Student: I have two sequences, a bacterial protein and a 64-residue minibinder designed against it. What is the target, and where does the binder sit?
Target: MEKAVFSFCNYYFTKAKIEFLEQPENDYRVNFIPKGEFCKEDSMFKLNLGVIVSSHKDDLETNIIEIECYAEFKFSEKKNLCDIPDFFFPNSIAIIFPYIRAFISTLSLQANRCPIILPTMNLTSLQEELKNNTIEK
Starting binder: SESLAERFQRAQDQKARFAALNRFLEEADEETFSAFADKWMSASDVAEMARVIREFEERLERQR

Structure prediction before any mutation:
């Protein structure tokens, strides 16, 4: 049994794009694009989570919200990428998820539209995608 | 003495909230962290986040 020996250091958004349709749409889909970068020199893991909210109408897909979020985690012990415990990958995504949900709901509310509230997600495929798109530097 | 959950909920900026959260994360084992993250992911505001922290503070106390 291994303790989670790391700190959640920071998060920030680098992209927030909204393009709401003139006629409101209530049916939307959410896609996530996770990527990781691990720097073994300082034991920093940088999570990048892209979020695309799209409307599907008349066989046309339109992106109405595009977000990019970064989150930084620091491990207390020096590690290589292969030494990062498997449980970190899904759970780092879960840690930042409420902040992304709040950001998106704030954007829709500030635009005087019905709030878009992200649903809870199954992390199984996201964690696999994160692992596959994580590089060591 | 103020609990980590109370400290998190009372915090007026993200730096103070990170400090409270990180003190919890440093003490959680793999199983506790995963269970915590699963509930944390569904929180929709600061009060719900603090409630999740409180629940898991209590779990850690029982495991000692």
């Amino acid at each position: 049994m291994e303790k989670a020996v790391f700190s959640f250091c920071n998060y920030y958004f680098t992209k927030a794009k909204i393009e709401f349709l003139e006629q409101p749409e209530n049916d939307y889909r959410v896609n996530f694009i996770p990527k990781g970068e691990f720097c073994k020199e300082d034991s920093m893991f940088k999570l990048n989570l892209g979020v695309i909210v799209s409307s599907h109408k008349d066989d046309l897909e339109t992106n109405i919200i595009e977000i990019e979020c970064y989150a930084e985690f620091k491990f207390s012990e020096k590690k290589n990428l292969c030494d990062i415990p498997d449980f970190f990958f899904p759970n780092s995504i879960a840690i930042i998820f409420p902040y992304i949900r709040a950001f998106i709901s704030t954007l829709s509310l500030q635009a005087n539209r019905c709030p878009i509230i992200l649903p809870t997600m199954n992390l199984t495929s996201l964690q696999e995608e994160l692992k596959n798109n994580t590089i060591e530097k | 003495s103020e609990s980590l959950a109370e400290r998190f909920q009372r915090a007026q900026d993200q730096k103070a909230r990170f400090a409270a959260l990180n003190r919890f994360l440093e003490e959680a084992d793999e199983e506790t962290f995963s269970a915590f993250a699963d509930k944390w992911m569904s929180a929709s505001d600061v009060a719900e986040m603090a409630r999740v922290i409180r629940e898991f503070e209590e779990r850690l106390e029982r495991q000692r």

Tutor: The target is SecB, a chaperone that helps keep newly made proteins unfolded until they are exported. All the structures and outcomes discussed here are computational predictions, not laboratory measurements. The site combines a strand, Phe6 to Tyr11, with helix residues between Phe87 and Arg101 and a stretch around Thr120 to Leu123. Much of it is greasy, with polar spots such as Asn91. In the starting design, the binder's helix 2 lays Phe18 and Asn22 on the strand. Its helix 3 brings Phe33, Ser34, Trp40 and Met41 to the target's helices, and Met49 in helix 4 meets Pro98 and Tyr99.

Student: The first variant carries Phe18Ala in helix 2, Glu30Lys and Phe33Leu in helix 3, and Met49Leu in helix 4. How does it do?

Tutor: Together these mutations are expected to reduce affinity, so the working design stays as it is. Phe18 covers the target's Phe8, Cys9, Asn10 and Tyr11, while Ala18 reaches only Phe8. Leu33 keeps Phe6, Phe87 and Asn91 but gives up Ile95, and Leu49 keeps Pro98 but gives up Tyr99. Lys30 still rests on Phe87, without the backbone hydrogen bond that Glu30 shares with the target's Glu2. Lost nonpolar cover is a likely reason, though the four shares can't be separated.

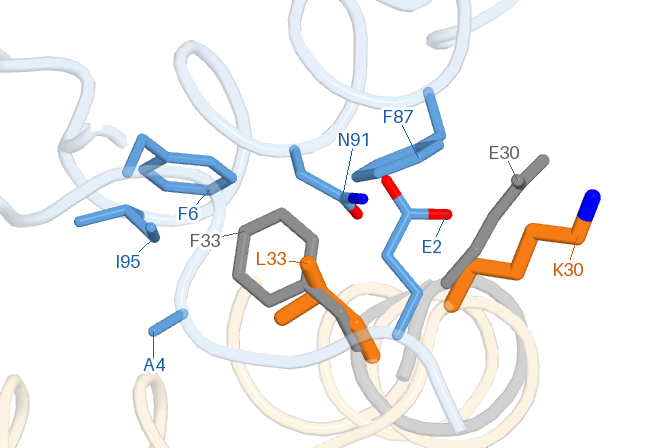
Close-up of Phe33Leu and Glu30Lys with the target's Phe6, Phe87, Asn91 and Ile95; old side chains are gray, new ones orange and target residues blue. The close-ups each come from a single predicted structure, whose polar contacts are dashed; only those that persist from model to model count as bonds in the text.

Student: Next come Glu30Ala and Ser34Thr, both in helix 3. What do they do?

Tutor: This pair is expected to reduce affinity by a wide margin, and neither mutation is kept. In the working design, Glu30 lies on the target's Phe87 and Ser34 hydrogen-bonds to Asn91. For the variant, the prediction doesn't settle on any way of docking, so there are no new contacts to compare. Alanine may simply be too short to cover Phe87, but Ser34Thr could be just as much to blame.

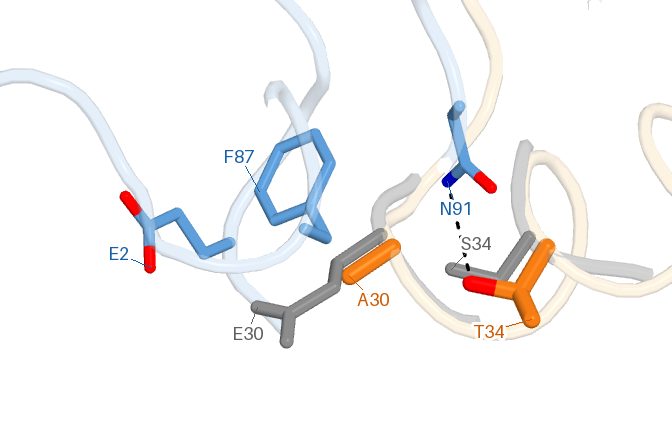
Close-up of Glu30Ala and Ser34Thr with the target's Glu2, Phe87 and Asn91.

Student: What about Phe8Leu in helix 1, Leu25Met in helix 2, and Phe33Tyr with Met41Arg in helix 3?

Tutor: A large loss again: the variant is expected to reduce affinity strongly, and the working design is unchanged. Phe8 and Leu25 make only marginal contacts to begin with. Phe33 sits against the target's Phe6, Phe87, Asn91 and Ile95, and Met41 against Ala94, Phe97 and Leu123. No reliable docked structure emerges for the variant. One plausible reason is that arginine puts a charge where Met41 meets nonpolar side chains.

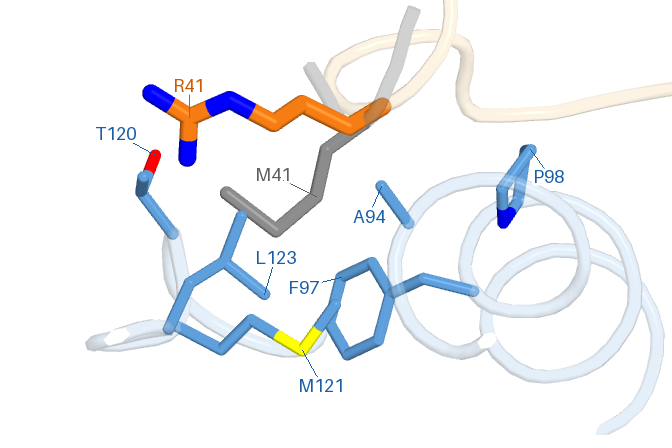
Close-up of Met41Arg with the target's Ala94, Phe97, Pro98, Thr120, Met121 and Leu123.

Student: Then a variant pairs Glu27Trp, in helix 2, with Ala43Tyr, in the loop after helix 3. Does the extra aromatic surface matter?

Tutor: It is expected to reduce affinity, so both mutations are dropped. Trp27 makes no more of the target's Lys3 than Glu27 does, which is very little. Residue 43 keeps its hydrogen bond to Arg101, as it can, because the binder's backbone makes it. Gln14 loses its contact with Tyr11, but the contacts don't really explain the result.

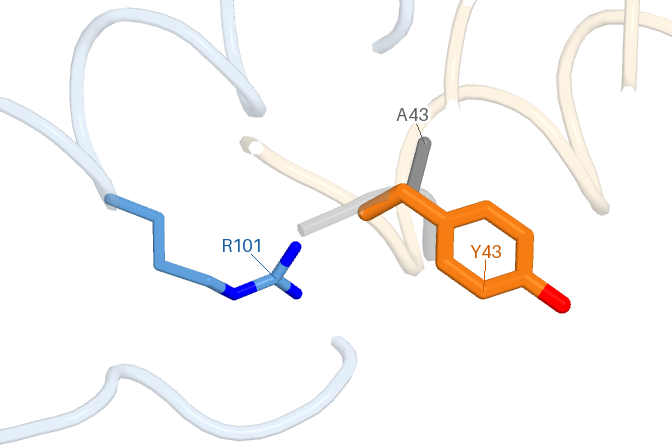
Close-up of Ala43Tyr with the target's Arg101.

Student: How about Asp29Trp, in the loop before helix 3, together with Ala37Val in helix 3?

Tutor: The pair is expected to reduce affinity severely, and the working design stands. Asp29 touches the target's Met1, and Ala37 fits against Asn91. With both replaced, the predicted complex has no dependable arrangement. Added bulk is a reasonable suspect, since both new side chains are larger, but nothing here separates one from the other.

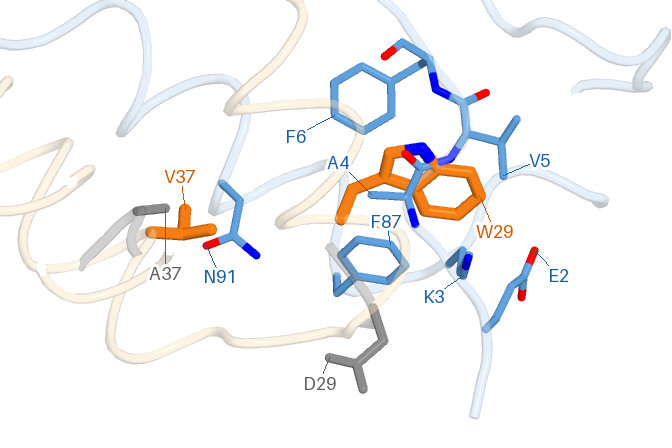
Close-up of Asp29Trp and Ala37Val, the variant laid onto the earlier design's pose, with the target's Glu2, Lys3, Ala4, Phe6, Phe87 and Asn91.

Student: Now Glu26Leu in helix 2 and Phe33Lys in helix 3. What is the outcome?

Tutor: Affinity is expected to be reduced, and neither mutation is carried forward. Lys33 keeps only a slight touch on the target's Asn91, having lost Phe6, Phe87 and Ile95. Leu26 gains nothing, and Ser34's hydrogen bond to Asn91 disappears. Ala43 does pick up Pro98. A charged lysine probably suits that greasy surface poorly, although Glu26Leu comes along with it.

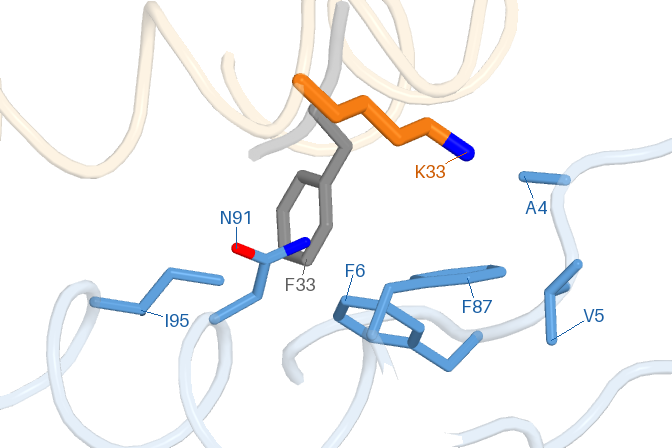
Close-up of Phe33Lys with the target's Phe6, Phe87, Asn91 and Ile95.

Student: The next variant has Glu27Phe in helix 2, Asp29Tyr and Ala43Arg in the loops on either side of helix 3, and Phe33Tyr within that helix. What is predicted for it?

Tutor: This one is expected to reduce affinity greatly, and the working design remains. Phe33 has its broad nonpolar contact to lose, Asp29 its contact with the target's Met1, and Ala43 its backbone hydrogen bond to Arg101. No trustworthy pose shows what replaces them. Tyrosine's added polar group may be unwelcome beside Phe6 and Phe87, but with four mutations that remains a guess.

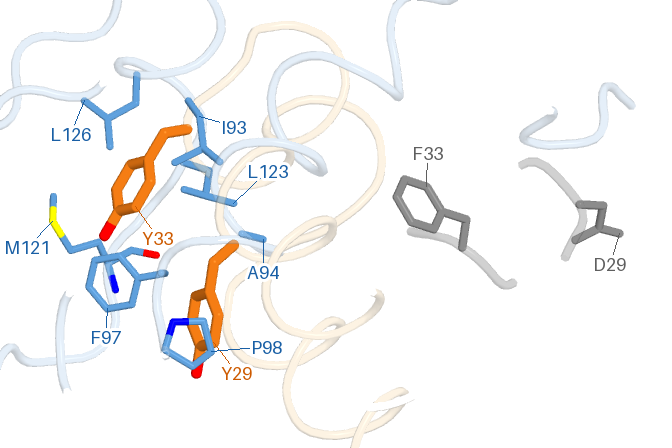
Close-up of Phe33Tyr and Asp29Tyr, the variant laid onto the earlier design's pose, with the target's Ala94, Phe97, Pro98, Met121 and Leu123.

Student: And Arg10Gln in helix 1 with Phe33Leu in helix 3?

Tutor: This variant is expected to enhance affinity, so both mutations enter the working design. Residue 10 has no steady contact with the target before or after. Leu33 holds on to the target's Phe6, Phe87 and Asn91 and releases Ile95. Glu26 gains Ala4, while Gln14's contact with Tyr11 and Ser34's hydrogen bond to Asn91 are lost. On balance the contacts don't account for the gain. They do suggest that leucine, still nonpolar, can do much of phenylalanine's job here.

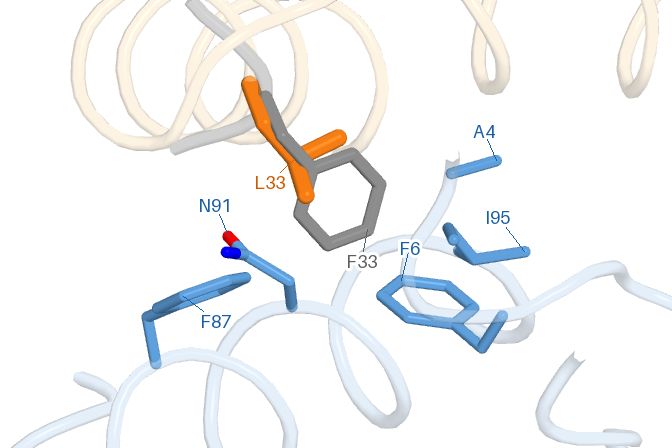
Close-up of Phe33Leu with the target's Ala4, Phe6, Phe87, Asn91 and Ile95.

Student: Starting from Leu33, then, what follows from Glu30Asp and Leu33Asn in helix 3?

Tutor: A steep drop: the two are expected to reduce affinity far below the working design, which keeps Glu30 and Leu33. Those side chains share the target's Phe87, and Leu33 also covers Phe6. The variant has no credible docked pose. Asparagine is polar and probably a poor partner for those two phenylalanines, though the shorter Asp30 may contribute.

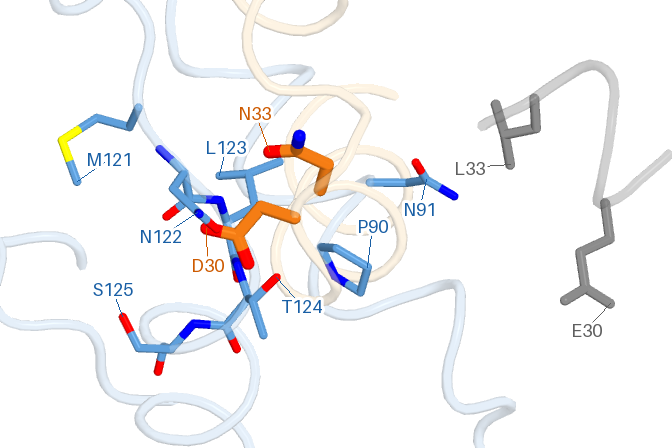
Close-up of Leu33Asn and Glu30Asp, the variant laid onto the earlier design's pose, with the target's Asn91, Met121, Asn122, Leu123 and Thr124.

Student: Next are Ala28Leu, in the loop before helix 3, and Ser34Asn, Trp40Phe and Ser42Ala within it. What do the predictions say?

Tutor: The set is expected to enhance affinity, and all four mutations are carried forward. Asn34 hydrogen-bonds to the target's Asn91, which Ser34 only grazes in the working design. Phe40 stays on Ile95 and Pro98 but loses Tyr99 and a hydrogen bond to Ile95's backbone. Ala42 trades Ser42's hydrogen bond to Thr120 for a backbone one to Arg101. Leu28 has no steady contact. The new Asn34 bond may help, but no variant isolates it.

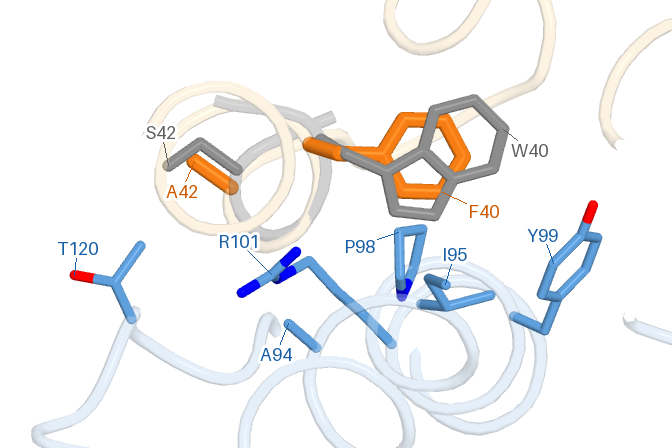
Close-up of Trp40Phe and Ser42Ala with the target's Ala94, Ile95, Pro98, Tyr99, Arg101 and Thr120.

Student: What happens with Glu26Ala in helix 2 and Ala37Gly in helix 3?

Tutor: Affinity is expected to be enhanced once more, and both mutations join the working design. Ala26 now rests on the target's Ala4, where Glu26 had no steady contact. Gly37 touches Asn91 and Ala94 only lightly, and nearby Met41 gains Thr120. Small side chains seem to suit these two positions, which agrees with the poor showing of the variant containing Val37.

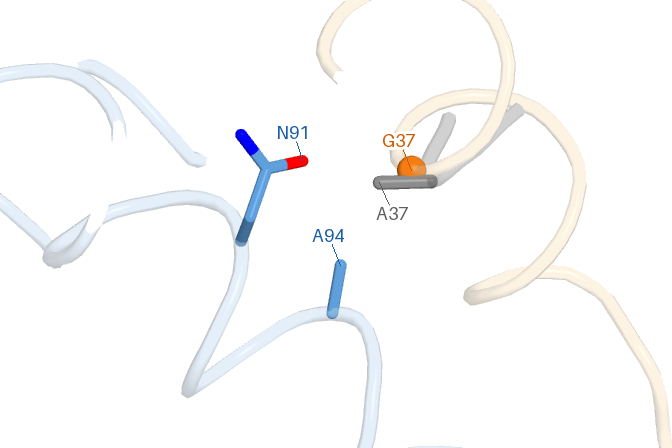
Close-up of Ala37Gly with the target's Asn91 and Ala94.

Student: Then Asn22Asp in helix 2 and Met49Val in helix 4?

Tutor: These are expected to reduce affinity heavily, so neither is kept. Asn22 lies on the target's Ser7 and Phe8 and hydrogen-bonds to Phe8's backbone, and Met49 covers Pro98 and Tyr99. The variant gives no firm pose. Aspartate's negative charge is one possible cause, and valine's smaller size is another.

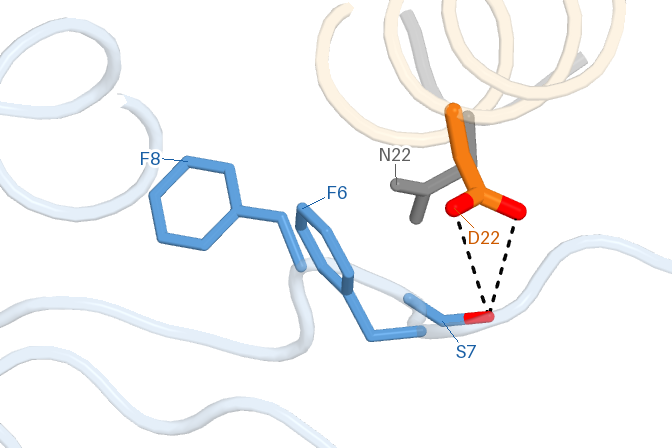
Close-up of Asn22Asp with the target's Phe6, Ser7 and Phe8.

Student: Does Asn22Asp behave differently beside Leu21Phe, its neighbor in helix 2?

Tutor: It is still expected to reduce affinity by a large amount, and the working design holds. This time there is a pose to read. Phe21 gains the target's Phe8, but Asp22 only brushes Ser7 and loses the hydrogen bond to Phe8's backbone. Contacts from Ala26 and Ala42 vanish, while Leu25, Leu28 and Asp29 gain some. Asp22 has now failed to help beside two different partners, which makes its charge a stronger suspect, not a proven one.

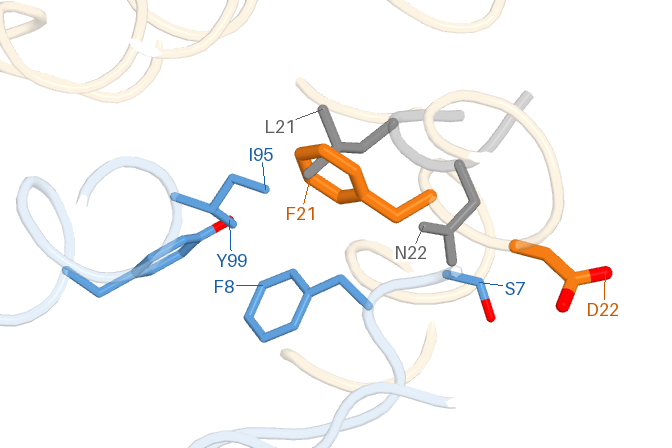
Close-up of Asn22Asp and Leu21Phe with the target's Ser7, Phe8, Ile95 and Tyr99.

Student: Consider Phe8Leu in helix 1, Phe18Tyr in helix 2, and Leu33Phe with Met41Gln in helix 3. Where does that lead?

Tutor: It is expected to reduce affinity, and none of the four is kept. That is surprising from the contacts alone. Tyr18 keeps all of Phe18's contacts and adds hydrogen bonds to the target's Asn10 and Tyr11, Phe33 regains Ile95, and Gln41 adds one to Met121's backbone. The visible losses are small, so the contacts leave the result unexplained.

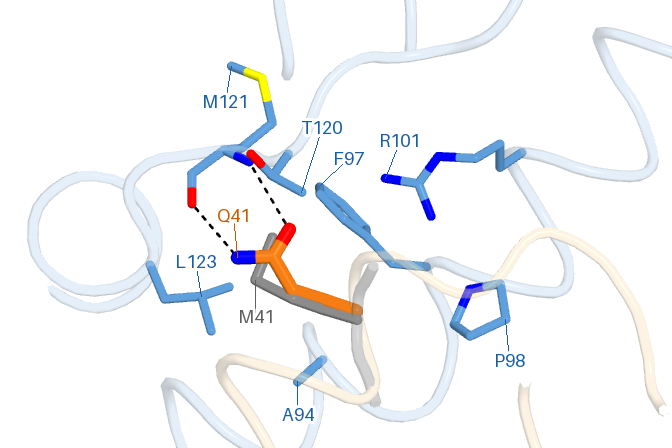
Close-up of Met41Gln with the target's Ala94, Phe97, Pro98, Arg101, Thr120, Met121 and Leu123.

Student: What about Phe18Glu and Asn22Thr in helix 2, with Glu30Asp and Phe40Leu in helix 3?

Tutor: A very large reduction in affinity is expected, and the working design is untouched. The four old side chains span the site, from the target's strand to Phe87, Ile95 and Pro98, and the variant has no convincing pose. Glu18 would bring a charge to a spot where Phe18 meets Phe8 and Tyr11, a likely problem among several.

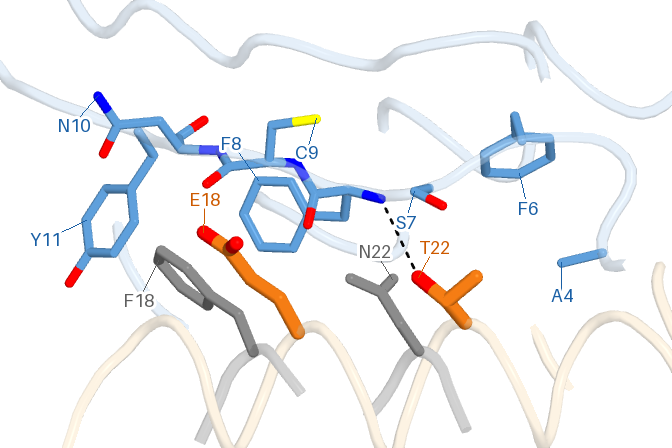
Close-up of Phe18Glu and Asn22Thr with the target's Phe6, Ser7, Phe8, Cys9, Asn10 and Tyr11.

Student: And Phe40Asp in helix 3 with Met49His in helix 4?

Tutor: This pair is expected to reduce affinity drastically, so both are rejected. Phe40 rests on the target's Ile95 and Pro98, and Met49 on Pro98 and Tyr99. No stable placement is predicted for the variant. A charged aspartate is probably ill suited to that nonpolar surface, though His49 may matter too.

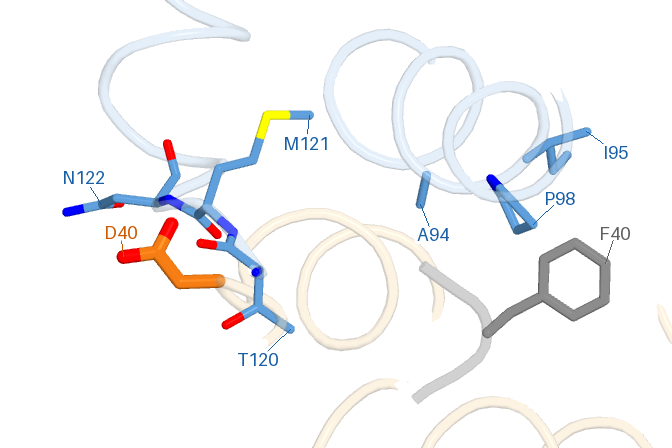
Close-up of Phe40Asp, the variant laid onto the earlier design's pose, with the target's Ala94, Ile95, Pro98, Thr120 and Met121.

Student: So which design is the overall best?

Tutor: It is the one completed by Glu26Ala and Ala37Gly, which also carries Arg10Gln, Ala28Leu, Phe33Leu, Ser34Asn, Trp40Phe and Ser42Ala. Its predicted affinity is far better than the starting design's.
Final binder: SESLAERFQQAQDQKARFAALNRFLAELDEETLNAFGDKFMAASDVAEMARVIREFEERLERQR

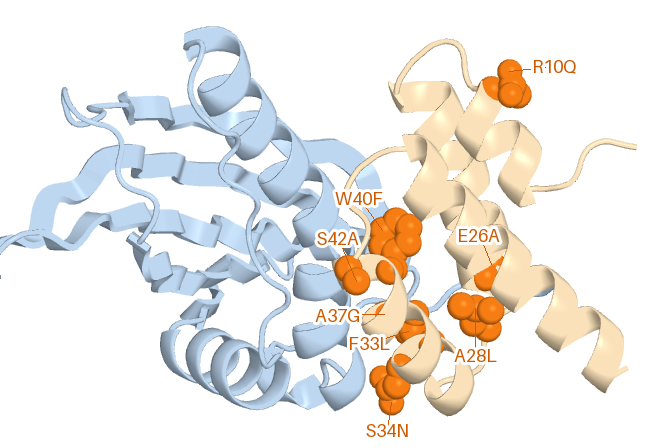
The whole final complex, with the target pale blue, the binder pale orange and the side chains that differ from the start shown as orange spheres.

Student: What does this target want from a binder?

Tutor: The predictions favor nonpolar side chains at the binder's main contact points. Phe18 belongs on the target's strand; alanine, tyrosine and glutamate there all came in weaker variants. Position 33 favors leucine against Phe6 and Phe87, with phenylalanine workable and tyrosine, lysine and asparagine best avoided. Position 40 favors an aromatic on Ile95 and Pro98, not leucine or aspartate. Met41 and Met49 are best left alone, since every replacement tried accompanied a loss.

Polar groups pay at particular spots. Asn22 should stay, as both aspartate and threonine came with large losses. Asn34 suits the target's Asn91, and Glu30 is worth keeping beside Phe87. Positions 26 and 37 favor small residues, while 42 and 43 serve Arg101 through their backbone, so large side chains at 43 offer no clear benefit. All of these mutations were tested in company, so treat each lesson as a strong hint, not a proven rule.